The target was a formamidopyrimidine-DNA glycosylase catalytic domain-containing protein from Archaea.

Target sequence: MPLGDPSGGSFEYTVEGLPESLAGAFIPVRDTGSSSRFYNRVLKMDLVSDDGETAVVGRKGFYLVLRKSQIFGVDTGIILGVDNPYDLHRRFIDEGVVFVRDPLRGPIGVYTSFRDEDGNVLHAVDRRAMGQRVDPPGTETDH

Starting nanobody, numbered sequentially along its chain: DVQLVESGGGLVQPGGSLRLSCAASESIIRKYAMAWYRQGPGEQRELVAVIYLGGSTDYADSVKGRFTISRDNAKNMVYLLMSNLRPEDTAVYYCNRYLGGPWGQGTQVTVSS

Folding the sequences together gives this model.
């Protein structure tokens, strides 16, 4: 296995050449500095890089790419897995985050939706429910 | 065109301290999280510490509580303060962008009585 080289990082070839993971997502933002501070404060994401046009924030191997754009305030389609959407909702409300959907039980579990500072919508779902069969509605004993 | 120059290594006794320094270009240190890595004899290079652009830090479990990464943006310097050194900390230490290259020459740290 080669060590990393001076001009870049190291990598390993795969026989299939297919995706190994979902590495991140793009988010259109007004200003990379302001947006990265929002994601750091609210989602505890660390600022990996910022060249003024693109910033990368990350947490636990998950990355968001904040790209300066004149079109923002979109539904990003990003679904964050969290331990408890009710706890996240309470904490984010205390941080001044605007919610567009309060935590509600649905087919994939309890989930909620909120806006970043540019009006982009992100979603959060109970991460334990994402890989499981959804129980029928008549079994509602856990709230 | 980007140079990362590590320095400050040397021979130190167990329990001793060293401060490693990394000179990096302004364009790198202002735009990227910076990290220290190390490679011991016959081992793969491993991440030791990261300092993110916002100032938060992260450490390998083996050095947590003993090593401190810091930076001085005015001097374009990244530092690794190593305290309570152990023989297993013996390695060549490298500074780089977190998750990137290129690699410099490194600086040798040897912990031995």
């Amino acid at each position: 296995m080669p060590l990393g080289d001076p001009s870049g990082g190291s990598f390993e070839y795969t026989v299939e050449g297919l995706p190994e993971s979902l590495a991140g997502a793009f988010i259109p933002v007004r200003d990379t500095g302001s947006s990265s501070r929002f994601y750091n404060r609210v989602l505890k994401m660390d600022l990996v890089s910022d060249d003024g046009e693109t910033a990368v924030v990350g947490r636990k191997g998950f990355y968001l790419v904040l790209r300066k754009s004149q079109i923002f305030g979109v539904d990003t389609g990003i679904i964050l897995g969290v331990d408890n959407p009710y706890d996240l909702h309470r904490r984010f409300i205390d941080e001044g985050v605007v919610f567009v959907r309060d935590p509600l039980r649905g087919p994939i579990g309890v989930y909620t939706s909120f806006r970043d500072e540019d009006g982009n919508v992100l979603h959060a779902v109970d991460r334990r429910a994402m890989g499981q069969r959804v129980d029928p509605p008549g079994t509602e004993t856990d709230h | 065109d980007v140079q990362l120059v590590e320095s400050g290594g040397g021979l130190v006794q167990p329990g001793g301290s060293l401060r490693l320094s990394c000179a990096a270009s302004e364009s790198i240190i202002r735009k990227y999280a910076m990290a220290w890595y190390r490679q011991g004899p016959g081992e793969q290079r491993e991440l030791v510490a990261v300092i993110y652009l916002g100032g938060s830090t992260d450490y390998a479990d083996s050095v947590k509580g003993r090593f401190t990464i810091s930076r001085d943006n005015a001097k374009n310097m990244v530092y690794l303060l190593m305290s309570n050194l152990r023989p297993e900390d013996t390695a060549v230490y490298y500074c780089n962008r977190y998750l990137g290259g290129p690699w410099g020459q490194g600086t040798q740290v040897t912990v031995s009585s």

All structures and binding effects described here were computed, and none was measured.

The first mutant, leucine 99 to phenylalanine in the binder's CDR3, looked in prediction like a worse binder than the starting design. Leu99 had made no consistent contact with the target, and with Phe99 the complex could not be modelled reliably, so the contacts left the decline unexplained.

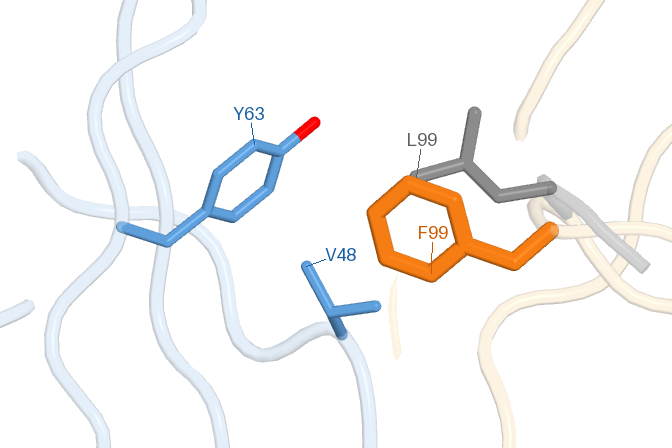
Leucine 99 to phenylalanine, overlaid on the earlier pose near target Val48 and Tyr63, with the old side chain gray, the new one orange and target residues blue. In every panel, a dashed line is a polar contact in that particular model; some don't hold up in repeat predictions, and the text doesn't count them.

Judged against the starting design, the tyrosine 52 to phenylalanine mutant had a firmer predicted hold and became the current lead. In CDR2, both rings rested against Asp46, Leu47 and Val48 on a strand of the target. The tyrosine hydroxyl had formed no hydrogen bond to the target, so removing it may have spared the cost of partly burying a polar group.

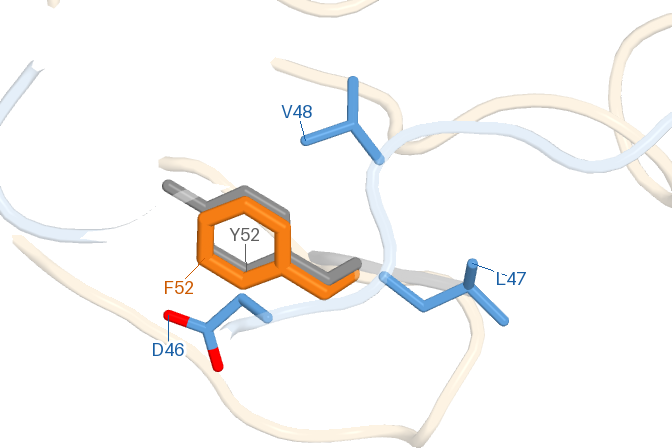
Tyrosine 52 to phenylalanine, with target Asp46, Leu47 and Val48.

When the neighbouring leucine 53 was changed to tyrosine, predicted affinity fell far below that of the current lead. Leu53 had formed a backbone hydrogen bond with target Leu47 while lying against both Leu47 and Ser49. The mutant could not be placed with any certainty, perhaps because a rigid ring fitted poorly where the two backbones met.

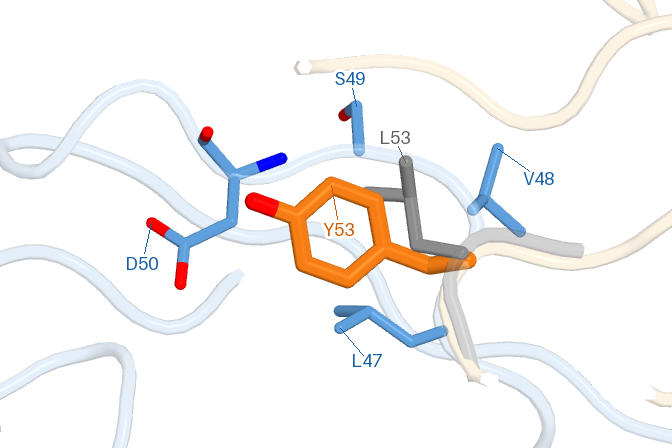
Leucine 53 to tyrosine, overlaid on the earlier pose beside target Leu47 to Asp50.

The glycine 54 to phenylalanine mutant looked like a better binder than the current lead in the model, and replaced it. Gly54, also in CDR2, had no side chain to offer and no stable contact. With a shift in pose, Phe54 reached Ser36, Arg37 and Asn40 on a target helix, as well as Leu47 on the strand. The gain probably came from covering this additional surface, where a ring could lie against leucine and the nonpolar portions of polar side chains.

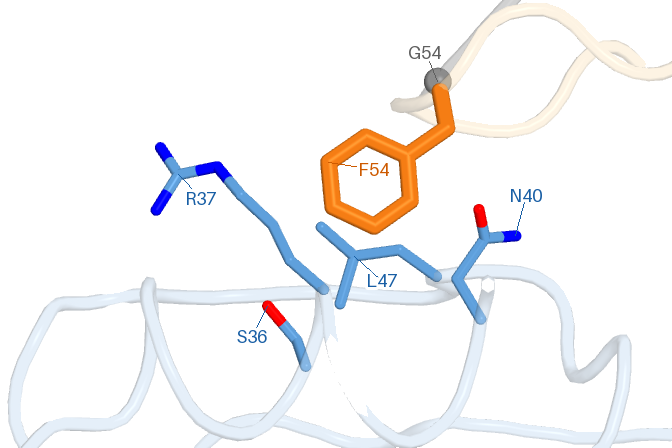
Glycine 54 to phenylalanine, with target Ser36, Arg37, Asn40 and Leu47.

Against this lead, which carried Phe52 and Phe54, the phenylalanine 52 to glutamate mutant had a far looser predicted hold. The ring had covered target Asp46, Leu47 and Val48, whereas glutamate yielded no dependable complex. The swap removed a broad hydrophobic face and would have put a negative charge near Asp46, either of which could have been costly.

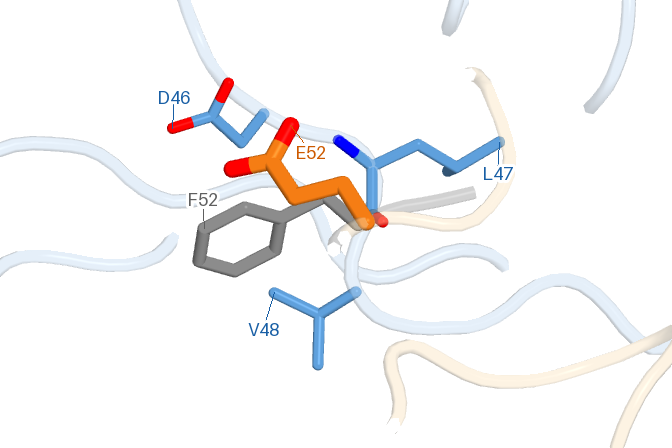
Phenylalanine 52 to glutamate, overlaid on the earlier pose beside target Asp46, Leu47 and Val48.

Changing phenylalanine 52 to arginine lowered predicted affinity sharply relative to the current lead. Although arginine could in principle have paired with target Asp46, no reliable binding arrangement emerged to replace the ring's contacts. Since both charges fared badly, loss of the ring was a likelier common cause than electrostatic repulsion.

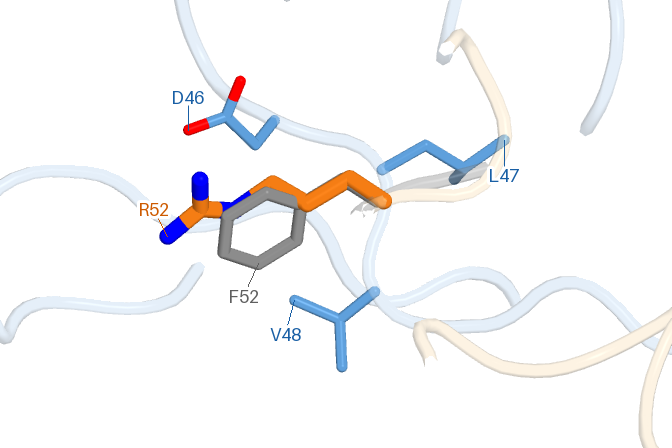
Phenylalanine 52 to arginine, overlaid on the earlier pose beside target Asp46, Leu47 and Val48.

The leucine 53 to tyrosine swap, repeated now that Phe54 was present, gave what looked computationally like a much worse binder than the current lead. Leucine had still bonded to the backbone of target Leu47 and touched Ser49, while tyrosine again left the placement uncertain. The added helix contact next door had apparently not made this position more tolerant.

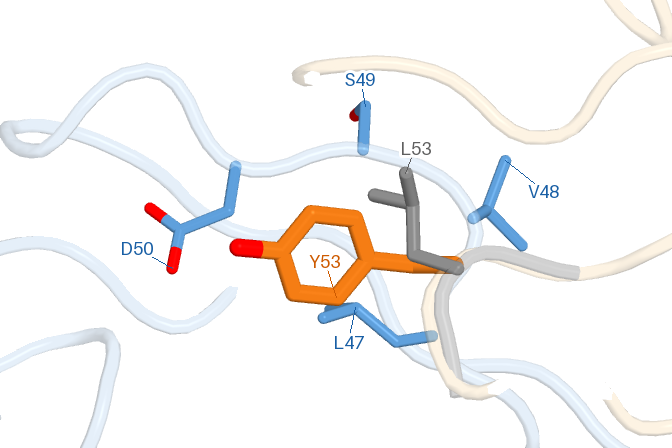
Leucine 53 to tyrosine in the Phe54 background, overlaid on the earlier pose beside target Leu47 to Asp50.

Compared with the current lead, the phenylalanine 52 to valine mutant was predicted to hold the target far more loosely. No trustworthy pose was found. Valine kept the position nonpolar but was probably too short to cover target Asp46, Leu47 and Val48 as the ring had, suggesting that hydrophobicity alone was insufficient.

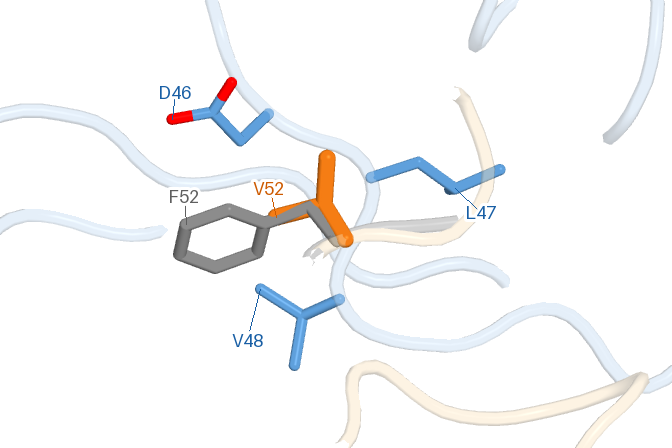
Phenylalanine 52 to valine, overlaid on the earlier pose beside target Asp46, Leu47 and Val48.

With phenylalanine 54 changed to methionine, predicted affinity held about steady, and the current lead kept its phenylalanine. Met54 touched the same target residues, namely Ser36, Arg37, Asn40 and Leu47. A long, flexible, nonpolar side chain thus seemed able to span the gap between helix and strand without being aromatic.

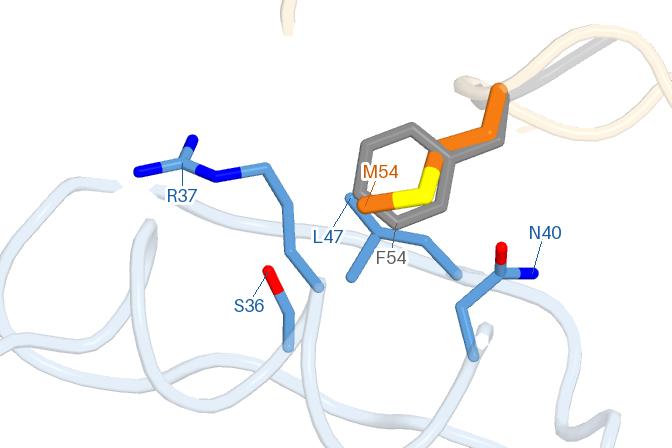
Phenylalanine 54 to methionine, with target Ser36, Arg37, Asn40 and Leu47.

In CDR1, the lysine 31 to isoleucine mutant was modelled as a far worse binder than the current lead. Lys31 had made a backbone hydrogen bond with target Asp50 and leaned against Asp51 in the adjoining loop. The isoleucine complex was too uncertain to interpret. Losing a positive charge near these aspartates may have mattered, although no salt bridge had been seen, or the branched side chain may have disturbed the backbone pairing.

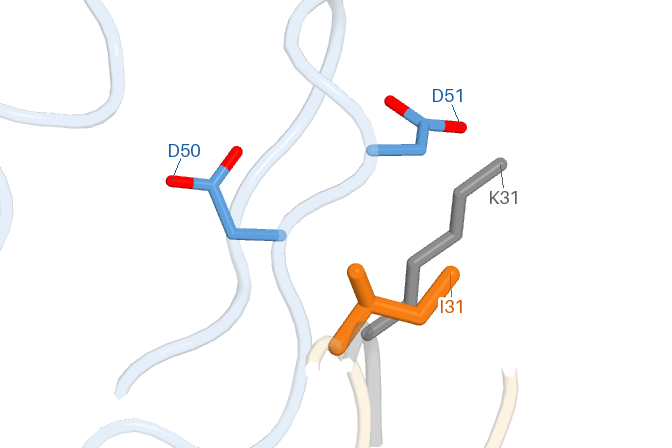
Lysine 31 to isoleucine, overlaid on the earlier pose beside target Asp50 and Asp51.

Judged against the current lead, the leucine 53 to valine mutant had a much looser computed hold. Val53 preserved both the backbone hydrogen bond and the contact with target Leu47, but no longer reached Ser49. As both the shorter valine and the larger tyrosine fared badly, this position appeared to need a close match to leucine's size and shape.

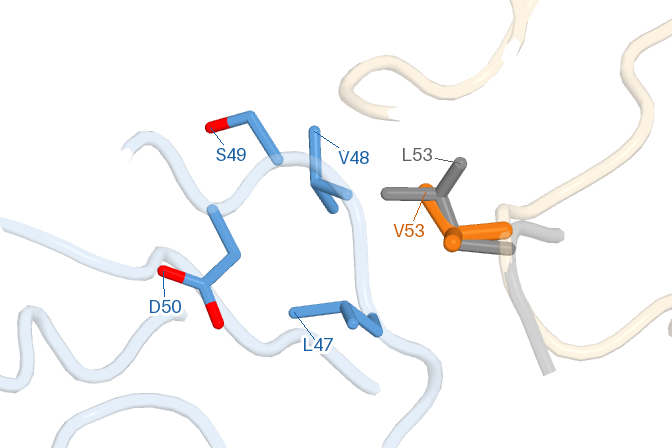
Leucine 53 to valine, with target Leu47 to Asp50.

Swapping phenylalanine 52 to methionine took predicted affinity below that of the current lead. Met52 retained contact with target Asp46 but lost Leu47 and Val48. The pose shifted, and the binder's Leu99, which in the lead had come to touch target Tyr63, met Val48 instead. The decline was milder than with valine or the charged residues, perhaps because methionine replaced part of the ring's nonpolar bulk.

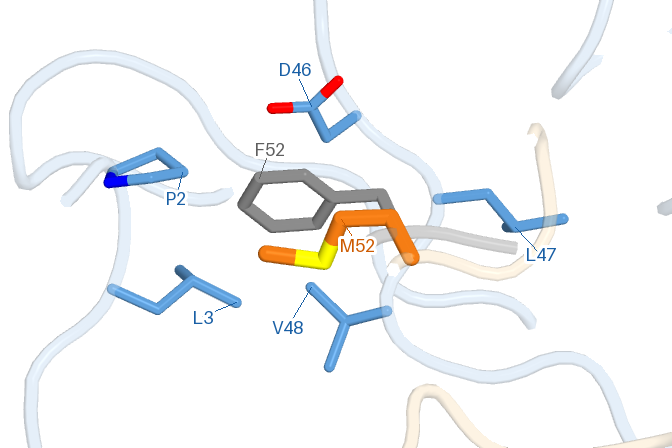
Phenylalanine 52 to methionine, with target Pro2, Leu3, Asp46, Leu47 and Val48.

The serine 56 to arginine mutant, in CDR2, looked like a better binder in prediction and took over as the current lead. Ser56 had hydrogen-bonded to target Asp46, whereas Arg56 lay against that residue and formed a salt bridge with it. The pose moved, and the binder's Phe52 lost touch with target Leu47. The new charge pair and added contact plausibly outweighed that loss.

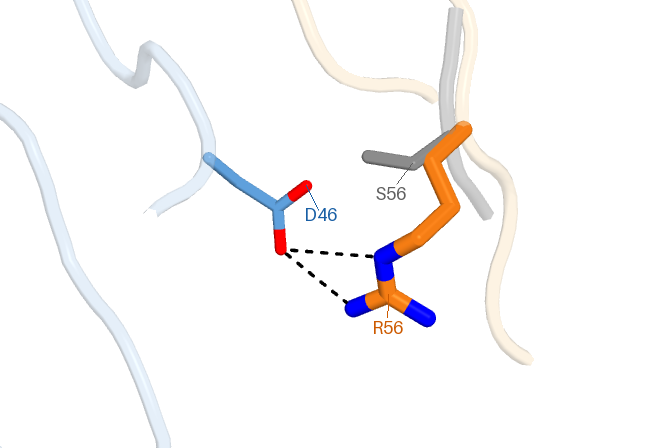
Serine 56 to arginine, with target Asp46.

Against the lead that now combined Phe52, Phe54 and Arg56, the arginine 56 to asparagine mutant had a looser predicted hold. Asn56 still touched target Asp46, but a hydrogen bond took the place of the salt bridge. Like serine, this shorter, neutral side chain seemed a poorer partner for the carboxylate than arginine.

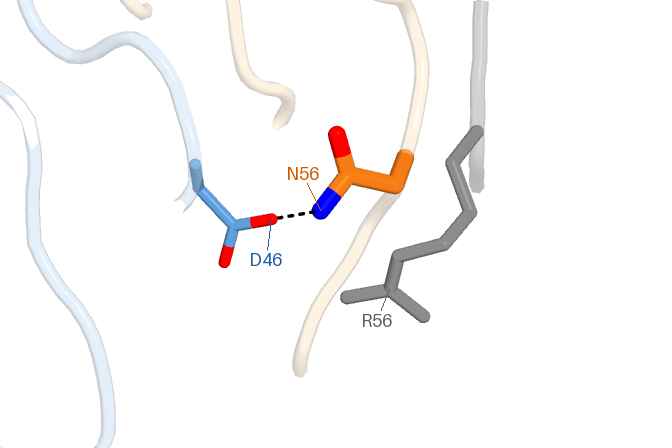
Arginine 56 to asparagine, with target Asp46.

When tyrosine 32 was changed to histidine in CDR1, predicted affinity stayed close to that of the current lead, and the swap was not carried forward. Both rings rested on target Ser49, despite a shift in pose. This contact apparently required neither the hydroxyl nor the full size of tyrosine.

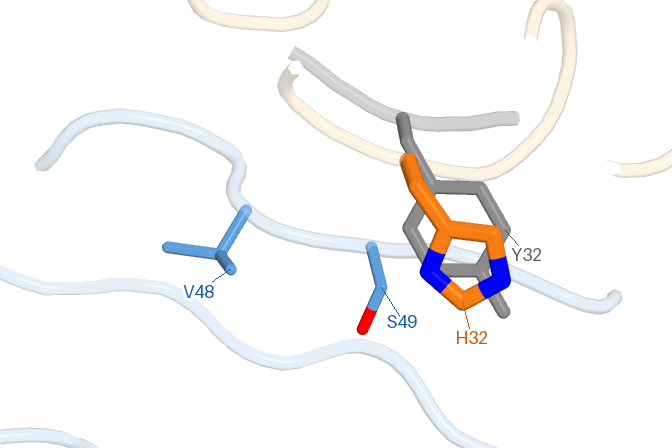
Tyrosine 32 to histidine, with target Val48 and Ser49.

The phenylalanine 54 to isoleucine mutant looked, by computation, like a far worse binder than the current lead. In an altered pose, Ile54 kept target Asn40 and Leu47 but lost Ser36 and Arg37. Isoleucine branches close to the backbone and extends less far than phenylalanine or methionine, so reach and shape probably counted for more here than hydrophobicity alone.

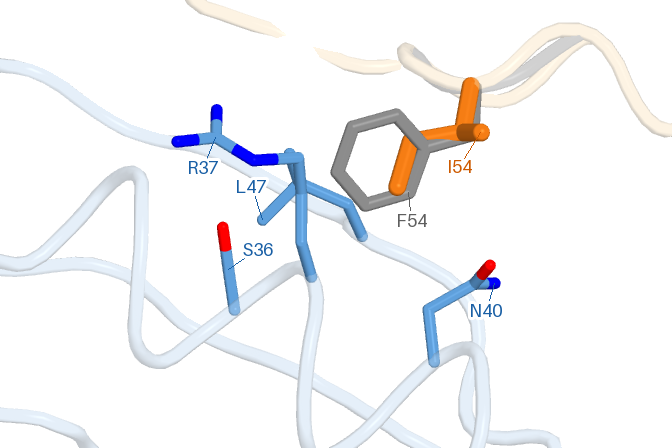
Phenylalanine 54 to isoleucine, with target Ser36, Arg37, Asn40 and Leu47.

Relative to the current lead, the phenylalanine 52 to leucine mutant had a far looser modelled hold. Phe52 had touched target Asp46 and Val48, but Leu52 kept only Asp46. The binder also moved, and its CDR3 residue Tyr98 lost contact with Val48. Together with the valine and methionine mutants, this suggested that a flat ring covered this part of the strand better than aliphatic side chains did.

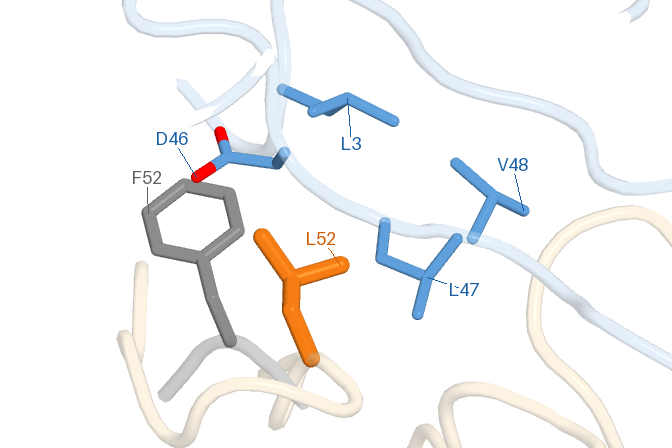
Phenylalanine 52 to leucine, with target Leu3, Asp46, Leu47 and Val48.

With arginine 56 changed to lysine, predicted affinity fell below that of the current lead. The pose shifted, but Lys56 preserved both the contact and the salt bridge with target Asp46, so the contacts did not account for the difference. Arginine's broad, planar guanidinium group may have engaged the carboxylate better than lysine's compact amine.

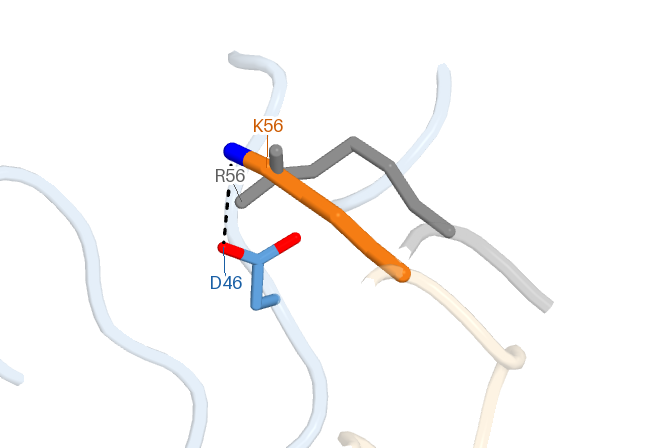
Arginine 56 to lysine, with target Asp46.

The best design overall carried three CDR2 swaps: tyrosine 52 to phenylalanine, glycine 54 to phenylalanine and serine 56 to arginine. It was predicted to bind far better than the starting nanobody, although its modelled interface was only moderately certain.

Final sequence: DVQLVESGGGLVQPGGSLRLSCAASESIIRKYAMAWYRQGPGEQRELVAVIFLFGRTDYADSVKGRFTISRDNAKNMVYLLMSNLRPEDTAVYYCNRYLGGPWGQGTQVTVSS

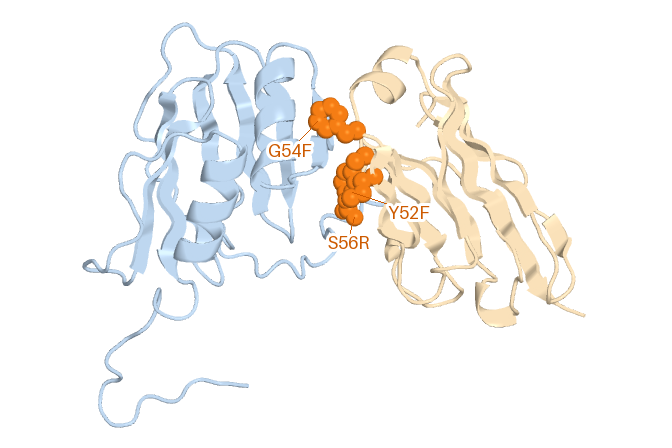
The whole final complex, with the target pale blue, the binder pale orange and the side chains that differ from the start shown as orange spheres.

Taken together, the predictions favored a binder that paired with the target strand from Asp46 to Asp50 and extended onto the nearby helix. The backbones of the binder's Lys31, Ala33 and Leu53 hydrogen-bonded to target Asp50, Val48 and Leu47, respectively. In CDR3, Tyr98 added contact with target Val48, and Leu99 with Tyr63.

Around this pairing, CDR2 was predicted to do best with phenylalanine at position 52 against target Asp46 and Val48, and leucine at 53 against Leu47 and Ser49. Position 54 favored a long nonpolar side chain, either phenylalanine or methionine, reaching from target Leu47 to Ser36, Arg37 and Asn40. Position 56 favored arginine, salt-bridged to target Asp46. In CDR1, lysine was preferred at 31, beside the target's aspartates, while 32 accepted tyrosine or histidine.

The predictions argued against charged or aliphatic residues at binder position 52, tyrosine or valine at 53, isoleucine at 31 or 54, and phenylalanine at 99. At 56, they disfavored giving up arginine for a short neutral residue, or even for lysine with its matching charge.